# Mutating a nanobody against a PTS transporter subunit

The target is PTS mannose/fructose/sorbose transporter subunit IIB from Gemmatimonadota, possibly a single domain of it.

Target sequence: MSIDLVRVDERLIHGQVVVGWGERLRPQRYVVADDELAGSAWEQELYALAAPPDAEVAFVPVSEARARLAEWRADDRVTFVLLRSVEALCALAEGGGLDGLTVNLGGLHAGEGRREHLPYLHLSPRDEAALDALAAAGVGLEARDLPTSRGVPWREPTPDAGAGAPPPPRGGDGA

Starting nanobody, numbered sequentially rather than by an antibody scheme: EVQLVESGGGLVQAGGSLRLSCVASGIIGSDDLMAWYRQPPGNERDWVATIIGSVTLYADSVKGRFTVSRDNAKNTLYLQMNSLEPEDTATYYCWDFERNIWGQGTLVTVSS

This is the structural model for those sequences.
Amino acid sequence: MSIDLVRVDERLIHGQVVVGWGERLRPQRYVVADDELAGSAWEQELYALAAPPDAEVAFVPVSEARARLAEWRADDRVTFVLLRSVEALCALAEGGGLDGLTVNLGGLHAGEGRREHLPYLHLSPRDEAALDALAAAGVGLEARDLPTSRGVPWREPTPDAGAGAPPPPRGGDGA
Amino acid sequence: EVQLVESGGGLVQAGGSLRLSCVASGIIGSDDLMAWYRQPPGNERDWVATIIGSVTLYADSVKGRFTVSRDNAKNTLYLQMNSLEPEDTATYYCWDFERNIWGQGTLVTVSS
């Protein structure tokens, strides 16, 4: 058994995850990889109340989750790994532990500096560049709020994958 | 007006090492997204590596051989290239996402 869901969702453990994905996939373990929550027992208790009572819920720093990805991919428990941001996803992906997996972009709300990619997925230009780098590094990326929804691939691979960056200028057009 | 200047390219034998530098003429942030790209002779540009804050991501073709780092005090991004192969021959470019600027490139030639 492998990790069955790696999801970026600002709300972490909530109804779409527990009821939507959880009823379909029946996770035995929820891992929330978030540096702030890992140090906050009272917030952990609040999130744990949203999870099914028979599922294990763990709150760990992102670096610990990164170190344990191979363990979770290899064991026989259905595991959800939840992240709050694209920044946390990049930190989790460092070192190649997400290679061969498809990460679910499940919910990032509207906010300053973010533009709508999908009704449930709002991204800053920096988020988009980071997602391009992740895709080029071999991380699958698909936007999907619920398991009944069609998945939307982040971008098609291109010969210049990894950037969306403009080509280097030649001569006097370097502004 | 910030400019990026790459240096450290040259001719090296297969199996050798080079360290590329990309020096910014102004202050770059410690959390900035910056990247290395390369363009092999007669081919399209390829992504090599990205640094986002302290996080580094690598193309499969260079993973384990190349290391990106930055020295914020010197406004410099580095690419340490080890175990070089002839397929690594290319002009290497530094890119700063935050300012959307590129360096002019430094040529690396790896002989067999």
């Amino acid at each position: 058994m492998s990790i069955d869901l790696v999801r970026v969702d600002e709300r972490l453990i909530h109804g779409q995850v527990v009821v939507g994905w959880g009823e379909r996939l029946r996770p035995q373990r929820y891992v929330v990889a978030d540096d702030e929550l890992a140090g906050s027992a009272w917030e952990q208790e609040l999130y744990a109340l949203a999870a099914p009572p028979d599922a294990e819920v763990a709150f760990v720093p992102v670096s610990e989750a990164r170190a344990r990805l191979a363990e979770w991919r290899a064991d026989d428990r259905v595991t959800f790994v939840l992240l709050r941001s694209v920044e946390a996803l990049c930190a989790l992906a460092e070192g190649g532990g997400l290679d061969g997996l498809t990460v679910n972009l499940g919910g990032l709300h509207a906010g300053e500096g973010r533009r709508e990619h999908l009704p449930y997925l709002h991204l800053s230009p920096r988020d988009e560049a980071a997602l391009d780098a992740l895709a080029a590094a071999g991380v699958g990326l698909e936007a999907r709020d619920l398991p009944t929804s069609r998945g939307v691939p982040w971008r098609e691979p291109t010969p210049d994958a990894g950037a969306g960056a403009p080509p280097p200028p030649r001569g006097g057009d370097g502004a | 007006e910030v400019q990026l200047v790459e240096s450290g390219g040259g001719l090296v034998q297969a199996g050798g090492s080079l360290r590329l530098s990309c020096v910014a003429s102004g202050i770059i942030g410690s959390d900035d997204l910056m990247a290395w790209y390369r363009q092999p002779p007669g081919n399209e540009r390829d992504w090599v590596a990205t640094i986002i804050g302290s996080v580094t991501l690598y193309a499969d073709s260079v993973k384990g051989r190349f290391t990106v780092s930055r020295d914020n005090a010197k406004n410099t991004l580095y690419l340490q290239m080890n175990s070089l192969e002839p397929e690594d021959t290319a002009t290497y470019y530094c890119w700063d996402f935050e300012r959307n600027i590129w360096g002019q490139g430094t040529l690396v030639t790896v002989s067999s």

All structures and binding outcomes here are computer predictions, not measurements.

## Leucine 33 to phenylalanine, phenylalanine 97 to aspartate, isoleucine 101 to serine

Predicted affinity is far lower than for the starting design, which remains the incumbent. In CDR1, Phe33 keeps leucine's contact with target Ala129 and adds Ala130. In CDR3, Phe97 lay against target Pro125, Arg126 and Ala129, whereas Asp97 only grazes the latter two; position 101 had little contact to lose. No single mutation can be blamed.

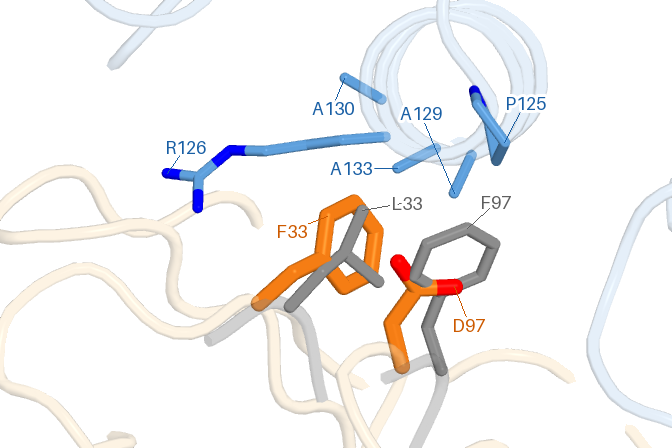
Leucine 33 to phenylalanine and phenylalanine 97 to aspartate (old side chains gray, new orange), with target Pro125, Arg126, Ala129 and Ala130 in blue. Here and below, any dashes link polar atoms that lie close in one sampled model; the text counts only contacts that most of the models share.

## Arginine 99 to glutamate

Predicted affinity is essentially unchanged, so the incumbent stays. Neither side chain at this CDR3 position steadily touches the target, which probably explains why reversing the charge is tolerated.

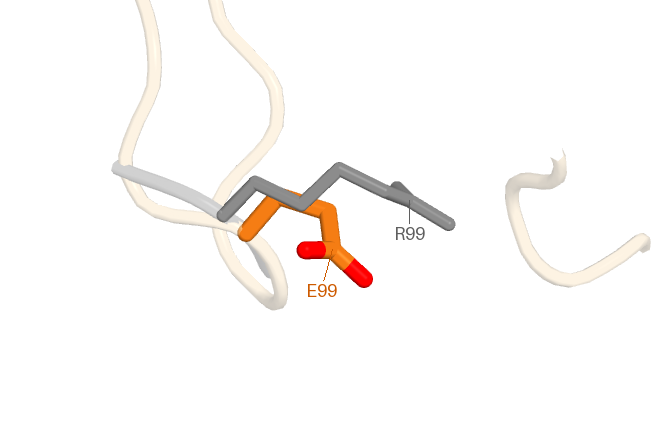
Arginine 99 to glutamate, with no target residue close enough to draw.

## Leucine 33 to valine, threonine 56 to aspartate, tyrosine 58 to aspartate

The predicted loss is large, and the mutant cannot be placed reliably on the target. Previously, Leu33 rested on target Ala129, while in CDR2 Thr56 hydrogen-bonded to target Glu94 and Tyr58 brushed target Ala137. Asp56 might repel Glu94, but its effect is not isolated.

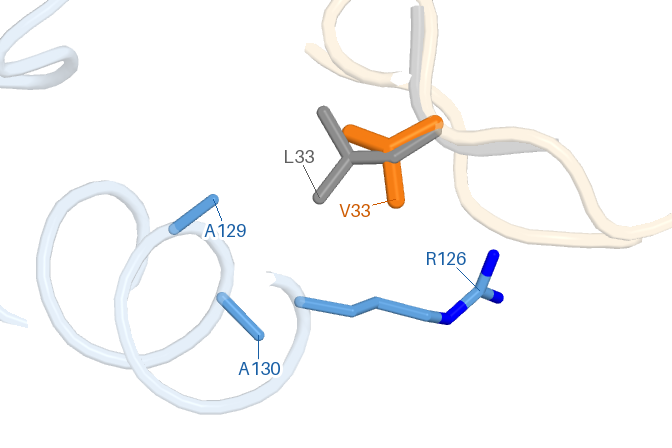
Leucine 33 to valine, laid onto the incumbent's pose beside target Arg126, Ala129 and Ala130.

## Tyrosine 58 to arginine

This mutant is a better predicted binder and becomes the incumbent. Arginine, like tyrosine, only skims target Ala137, but neighbouring binder Leu57 gains contact with target Ala93. The benefit may therefore be indirect.

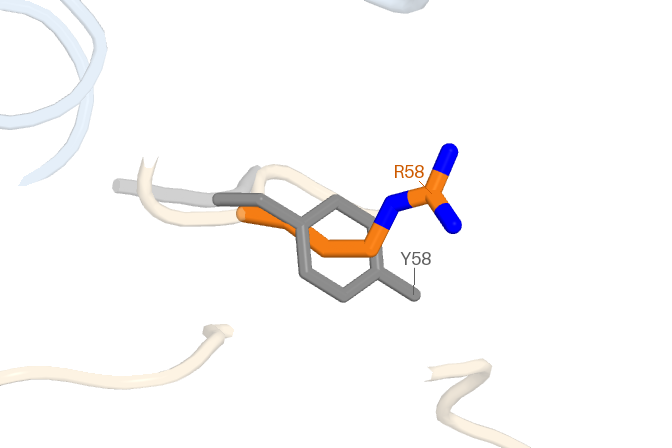
Tyrosine 58 to arginine, with no target residue within drawing distance.

## Arginine 58 to isoleucine

Predicted affinity falls sharply, and Arg58 is retained. Isoleucine gives up the faint touch on target Ala137, too small a change in contacts to explain the result.

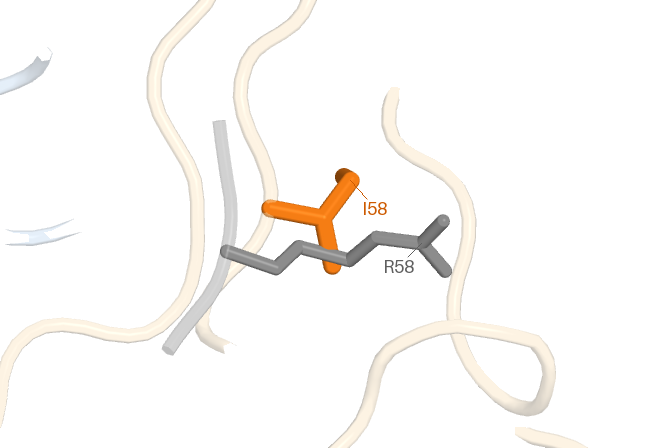
Arginine 58 to isoleucine, with no target residue near enough to show.

## Leucine 57 to alanine

This mutation brings a large predicted loss and is dropped. Leu57, in CDR2, sits against Ala93, Ala133 and Leu134 on the target's helices; with alanine, no dependable binding arrangement emerges. A lone methyl group is probably too short to cover this hydrophobic patch.

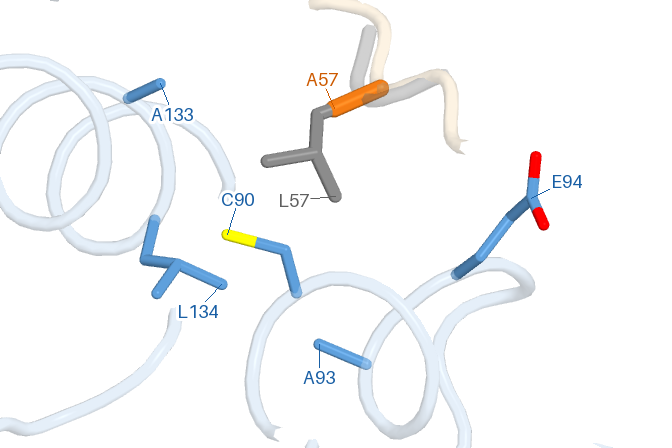
Leucine 57 to alanine, overlaid on the incumbent's pose near target Ala93, Ala133 and Leu134.

## Phenylalanine 97 to tyrosine

The mutant is a much poorer predicted binder, so the incumbent stands. Tyr97 still meets target Pro125 and Ala129 and adds a hydrogen bond to the Pro125 backbone, but no longer lies against Arg126. Accommodating the hydroxyl may shift the ring at a cost the new bond does not repay.

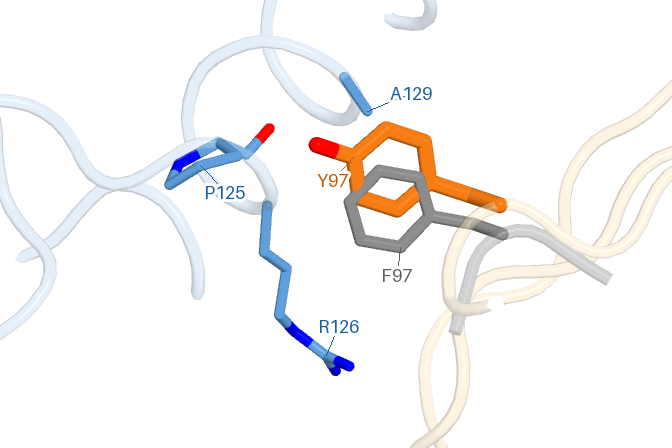
Phenylalanine 97 to tyrosine beside target Pro125, Arg126 and Ala129.

## Threonine 50 to methionine

Predicted affinity is far lower, and Thr50 stays in CDR2. Methionine preserves the contact with target Ala133, but binder Leu33 loses target Ala129, and binder Ile52 loses target Cys90 and Ala130. The longer side chain seems to prop the surfaces apart.

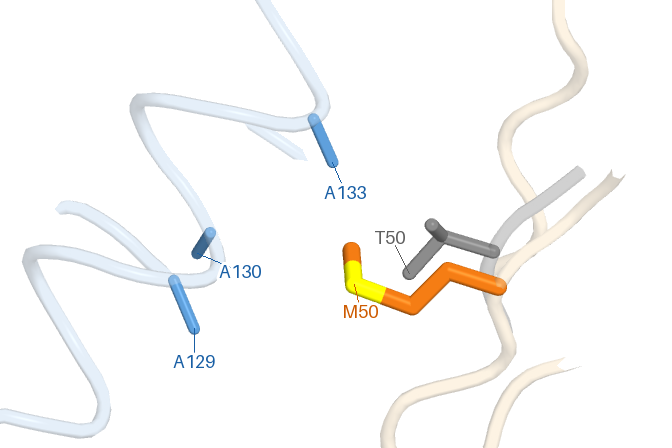
Threonine 50 to methionine near target Ala129, Ala130 and Ala133.

## Isoleucine 52 to asparagine, threonine 56 to serine, tryptophan 95 to phenylalanine

Together these cause a large predicted loss and leave the complex uncertain; none is kept. In the incumbent, CDR2's Ile52 covers target Cys90 and Ala130, Thr56 hydrogen-bonds to target Glu94, and CDR3's Trp95 meets target Gly164, Ala165 and Pro166. Each mutation removes nonpolar surface, so any could contribute.

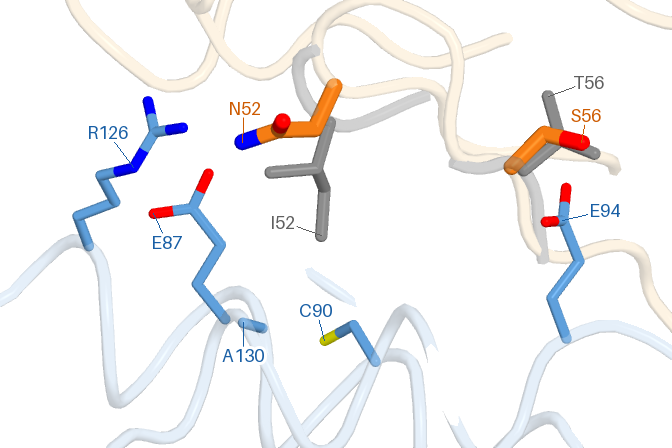
Isoleucine 52 to asparagine and threonine 56 to serine, laid onto the incumbent's pose near target Cys90, Glu94 and Ala130.

## Leucine 33 to glutamate

Predicted affinity drops far below the incumbent's, with no trustworthy placement of the mutant. Leu33, which stays, lies over target Ala129 and Ala130. Their methyl groups offer a carboxylate no compensation for shedding water, a likely reason for the loss.

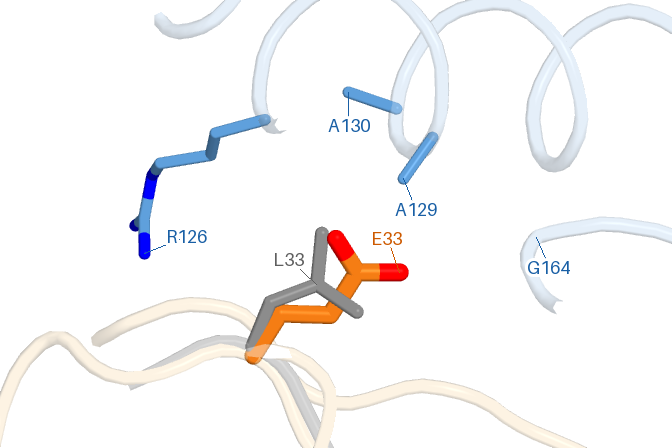
Leucine 33 to glutamate, superimposed on the incumbent's pose beside target Arg126, Ala129 and Ala130.

## Threonine 50 to tyrosine

This is a far poorer predicted binder and is discarded. Threonine fits against target Ala133, whereas the tyrosine mutant has no reliable bound structure. Taken with methionine, this suggests there is little room for bulk here.

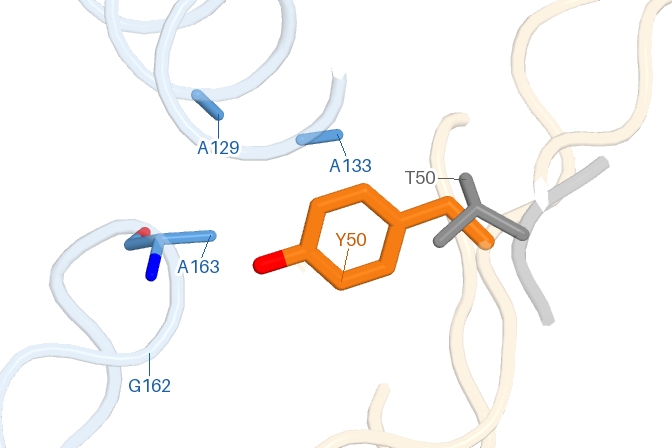
Threonine 50 to tyrosine near target Ala129, Ala133, Gly162 and Ala163.

## Phenylalanine 97 to asparagine

A predicted gain makes this mutant the incumbent. Asn97 keeps target Ala129 but lets go of Pro125 and Arg126, and binder Glu98 loses its salt bridge to Arg126. In exchange, binder Ile52, Trp95 and framework Trp102 reach target Glu87, Ala129 and Pro166, respectively. A smaller, neutral side chain may let the surrounding surface settle more snugly.

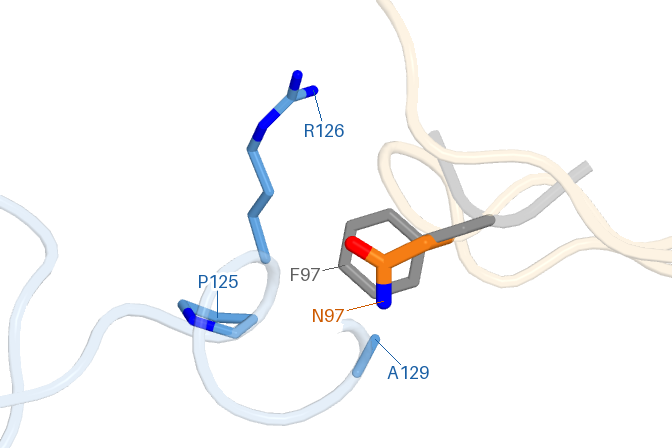
Phenylalanine 97 to asparagine beside target Pro125, Arg126 and Ala129.

## Valine 55 to threonine, glutamate 98 to alanine, arginine 99 to glutamate

Predicted affinity is higher, and all three mutations enter the incumbent. In CDR2, Thr55 retains valine's branched shape and its contacts with target Cys90, Ala91 and Glu94, while binder Ile52 gains target Arg126. Binder positions 98 and 99 make no steady contact before or after. The hydroxyl may suit the partly polar site, but the credit cannot be assigned.

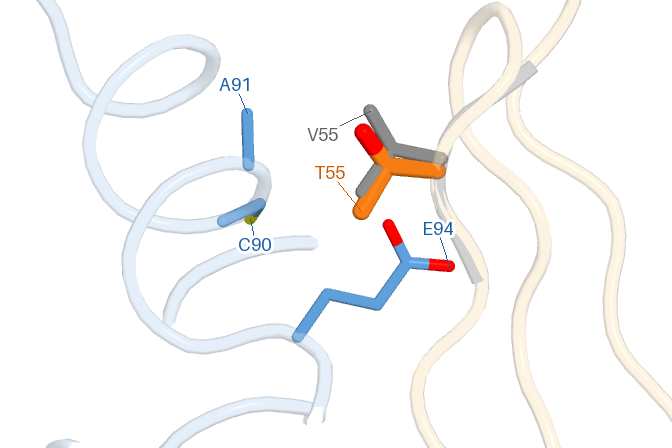
Valine 55 to threonine beside target Cys90, Ala91 and Glu94.

## Threonine 50 to serine, glycine 53 to arginine, serine 54 to alanine

These CDR2 mutations give a large predicted loss and are set aside. The nanobody adopts a different pose. Where Gly53 skimmed target Glu87 and Arg126, Arg53 forms a salt bridge with target Asp99 and hydrogen bonds to the backbones of Ala93, Glu94 and Ala137. Ser50 scarcely reaches target Ala133, and Ala54 loses serine's light touch on target Glu94. The new polar bonds apparently cannot replace the original fit.

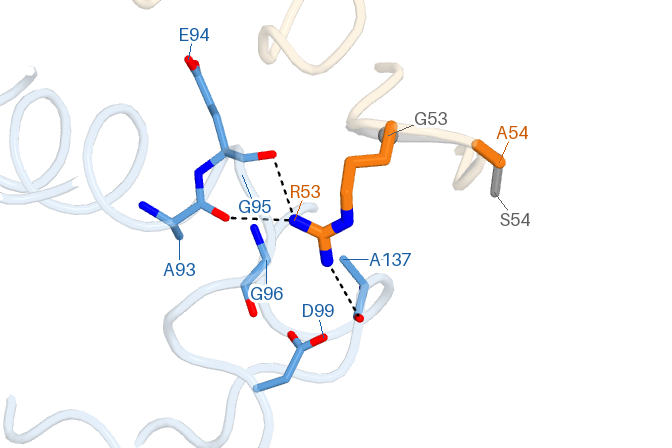
Glycine 53 to arginine and serine 54 to alanine, with the old binder laid onto the new pose near target Ala93, Glu94, Asp99 and Ala137.

## Aspartate 31 to glutamate, leucine 57 to arginine, arginine 58 to asparagine

The incumbent holds, as predicted affinity is much lower and no convincing complex emerges. Before mutation, Asp31 in CDR1 hydrogen-bonds through its backbone to target Arg126, Leu57 contacts target Cys90, Ala93, Ala133 and Leu134, and Arg58 brushes target Ala137. Placing a charge in leucine's nonpolar site is a plausible cause, though not an isolated one.

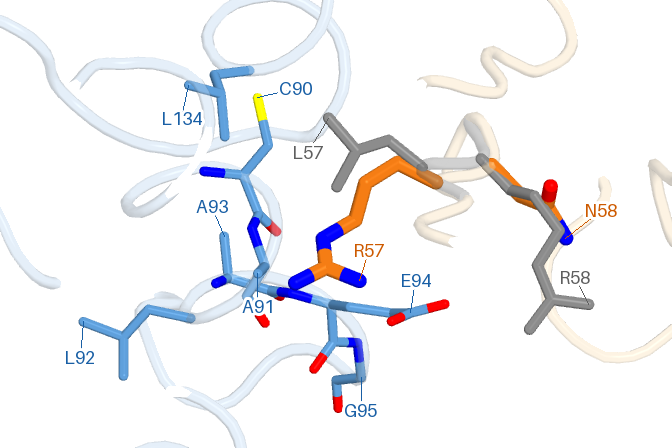
Leucine 57 to arginine and arginine 58 to asparagine, overlaid on the incumbent's pose near target Cys90, Ala93, Glu94 and Leu134.

## Leucine 57 to phenylalanine, tryptophan 95 to tyrosine, asparagine 100 to valine

A large predicted loss rules out this mutant, whose position on the target is unresolved. Phenylalanine may crowd Leu57's site on the target helices, and tyrosine may not span target Ala129 and Ala165 as Trp95 does. Asn100 in CDR3 only grazed target Pro166. The individual effects remain unknown.

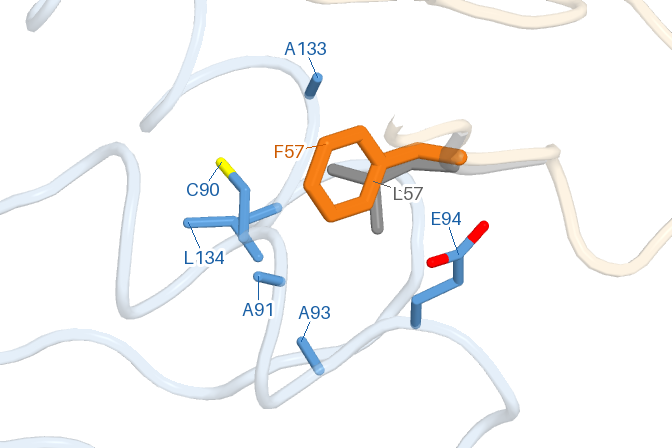
Leucine 57 to phenylalanine, laid onto the incumbent's pose near target Cys90, Ala93, Ala133 and Leu134.

## Isoleucine 52 to threonine

The mutant is a much poorer predicted binder, and Ile52 stays. Isoleucine presses against target Glu87, Cys90 and Arg126, while threonine yields no dependable pose. The site probably needs isoleucine's nonpolar reach, since even charged neighbours have carbon segments to lean on.

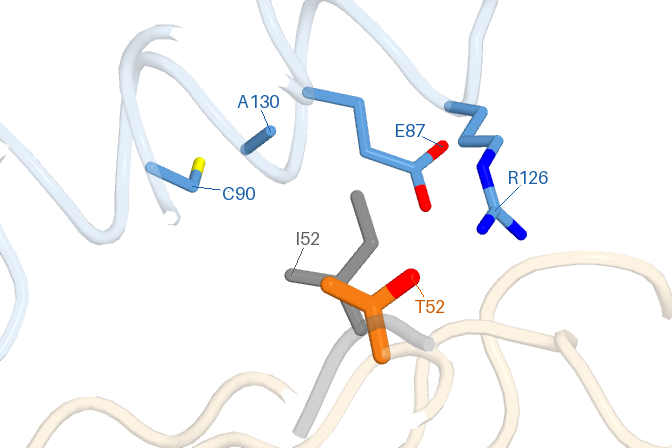
Isoleucine 52 to threonine, superimposed on the incumbent's pose near target Glu87, Cys90 and Arg126.

## Threonine 55 to serine

Predicted affinity is about level, so the incumbent keeps Thr55. Serine retains target Ala91 but loses Cys90 and Glu94. Elsewhere, binder Trp102 gains target Pro167 and binder Leu33 loses target Arg126. Threonine's methyl group appears dispensable.

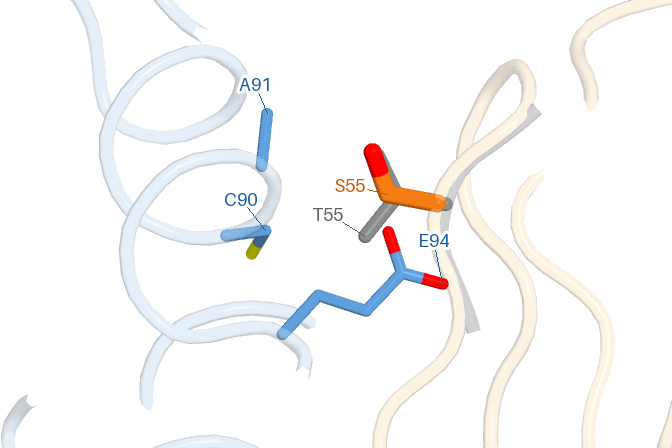
Threonine 55 to serine beside target Cys90, Ala91 and Glu94.

## The final design and what the target favors

The best design is a far better predicted binder than the start, with a confidently modelled interface. It carries valine 55 to threonine, tyrosine 58 to arginine, phenylalanine 97 to asparagine, glutamate 98 to alanine and arginine 99 to glutamate.

Final sequence: EVQLVESGGGLVQAGGSLRLSCVASGIIGSDDLMAWYRQPPGNERDWVATIIGSTTLRADSVKGRFTVSRDNAKNTLYLQMNSLEPEDTATYYCWDNAENIWGQGTLVTVSS

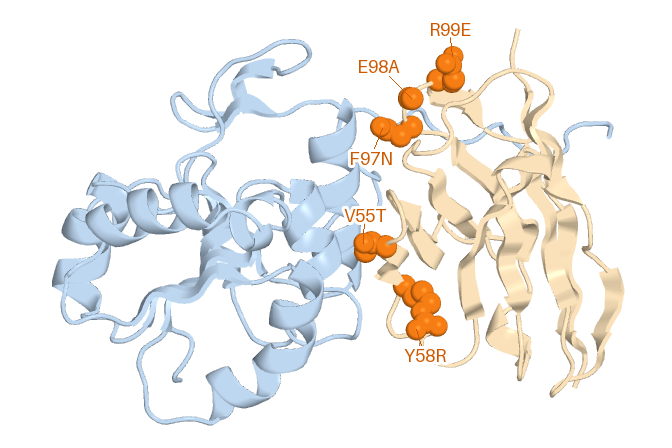
The final complex, with the target pale blue, the binder pale orange and the mutated side chains as orange spheres.

The predictions favor closely fitted aliphatic side chains against the target's alanine-rich helices: binder Leu33, Ile52 and Leu57, alongside a compact Thr50. Binder Asp31 and Thr56 supply hydrogen bonds to target Arg126 and Glu94, respectively. Binder Trp47 covers target Ala133, Ala136 and Ala137, while binder Arg45, Tyr93, Trp95 and Trp102 meet the target's proline-rich loop, though no mutant isolates these residues' contributions.

At binder position 97, the predictions prefer asparagine to phenylalanine or tyrosine, and at 58 they prefer arginine despite its scant contact. Position 55 accepts threonine or serine, and 99 accepts either charge. They disfavor bulk at 50, glutamate at 33, a shorter polar residue at 52, truncation at 57 and isoleucine at 58. Overall, they appear to reward preserving the snug fit over adding polar bonds that disturb it.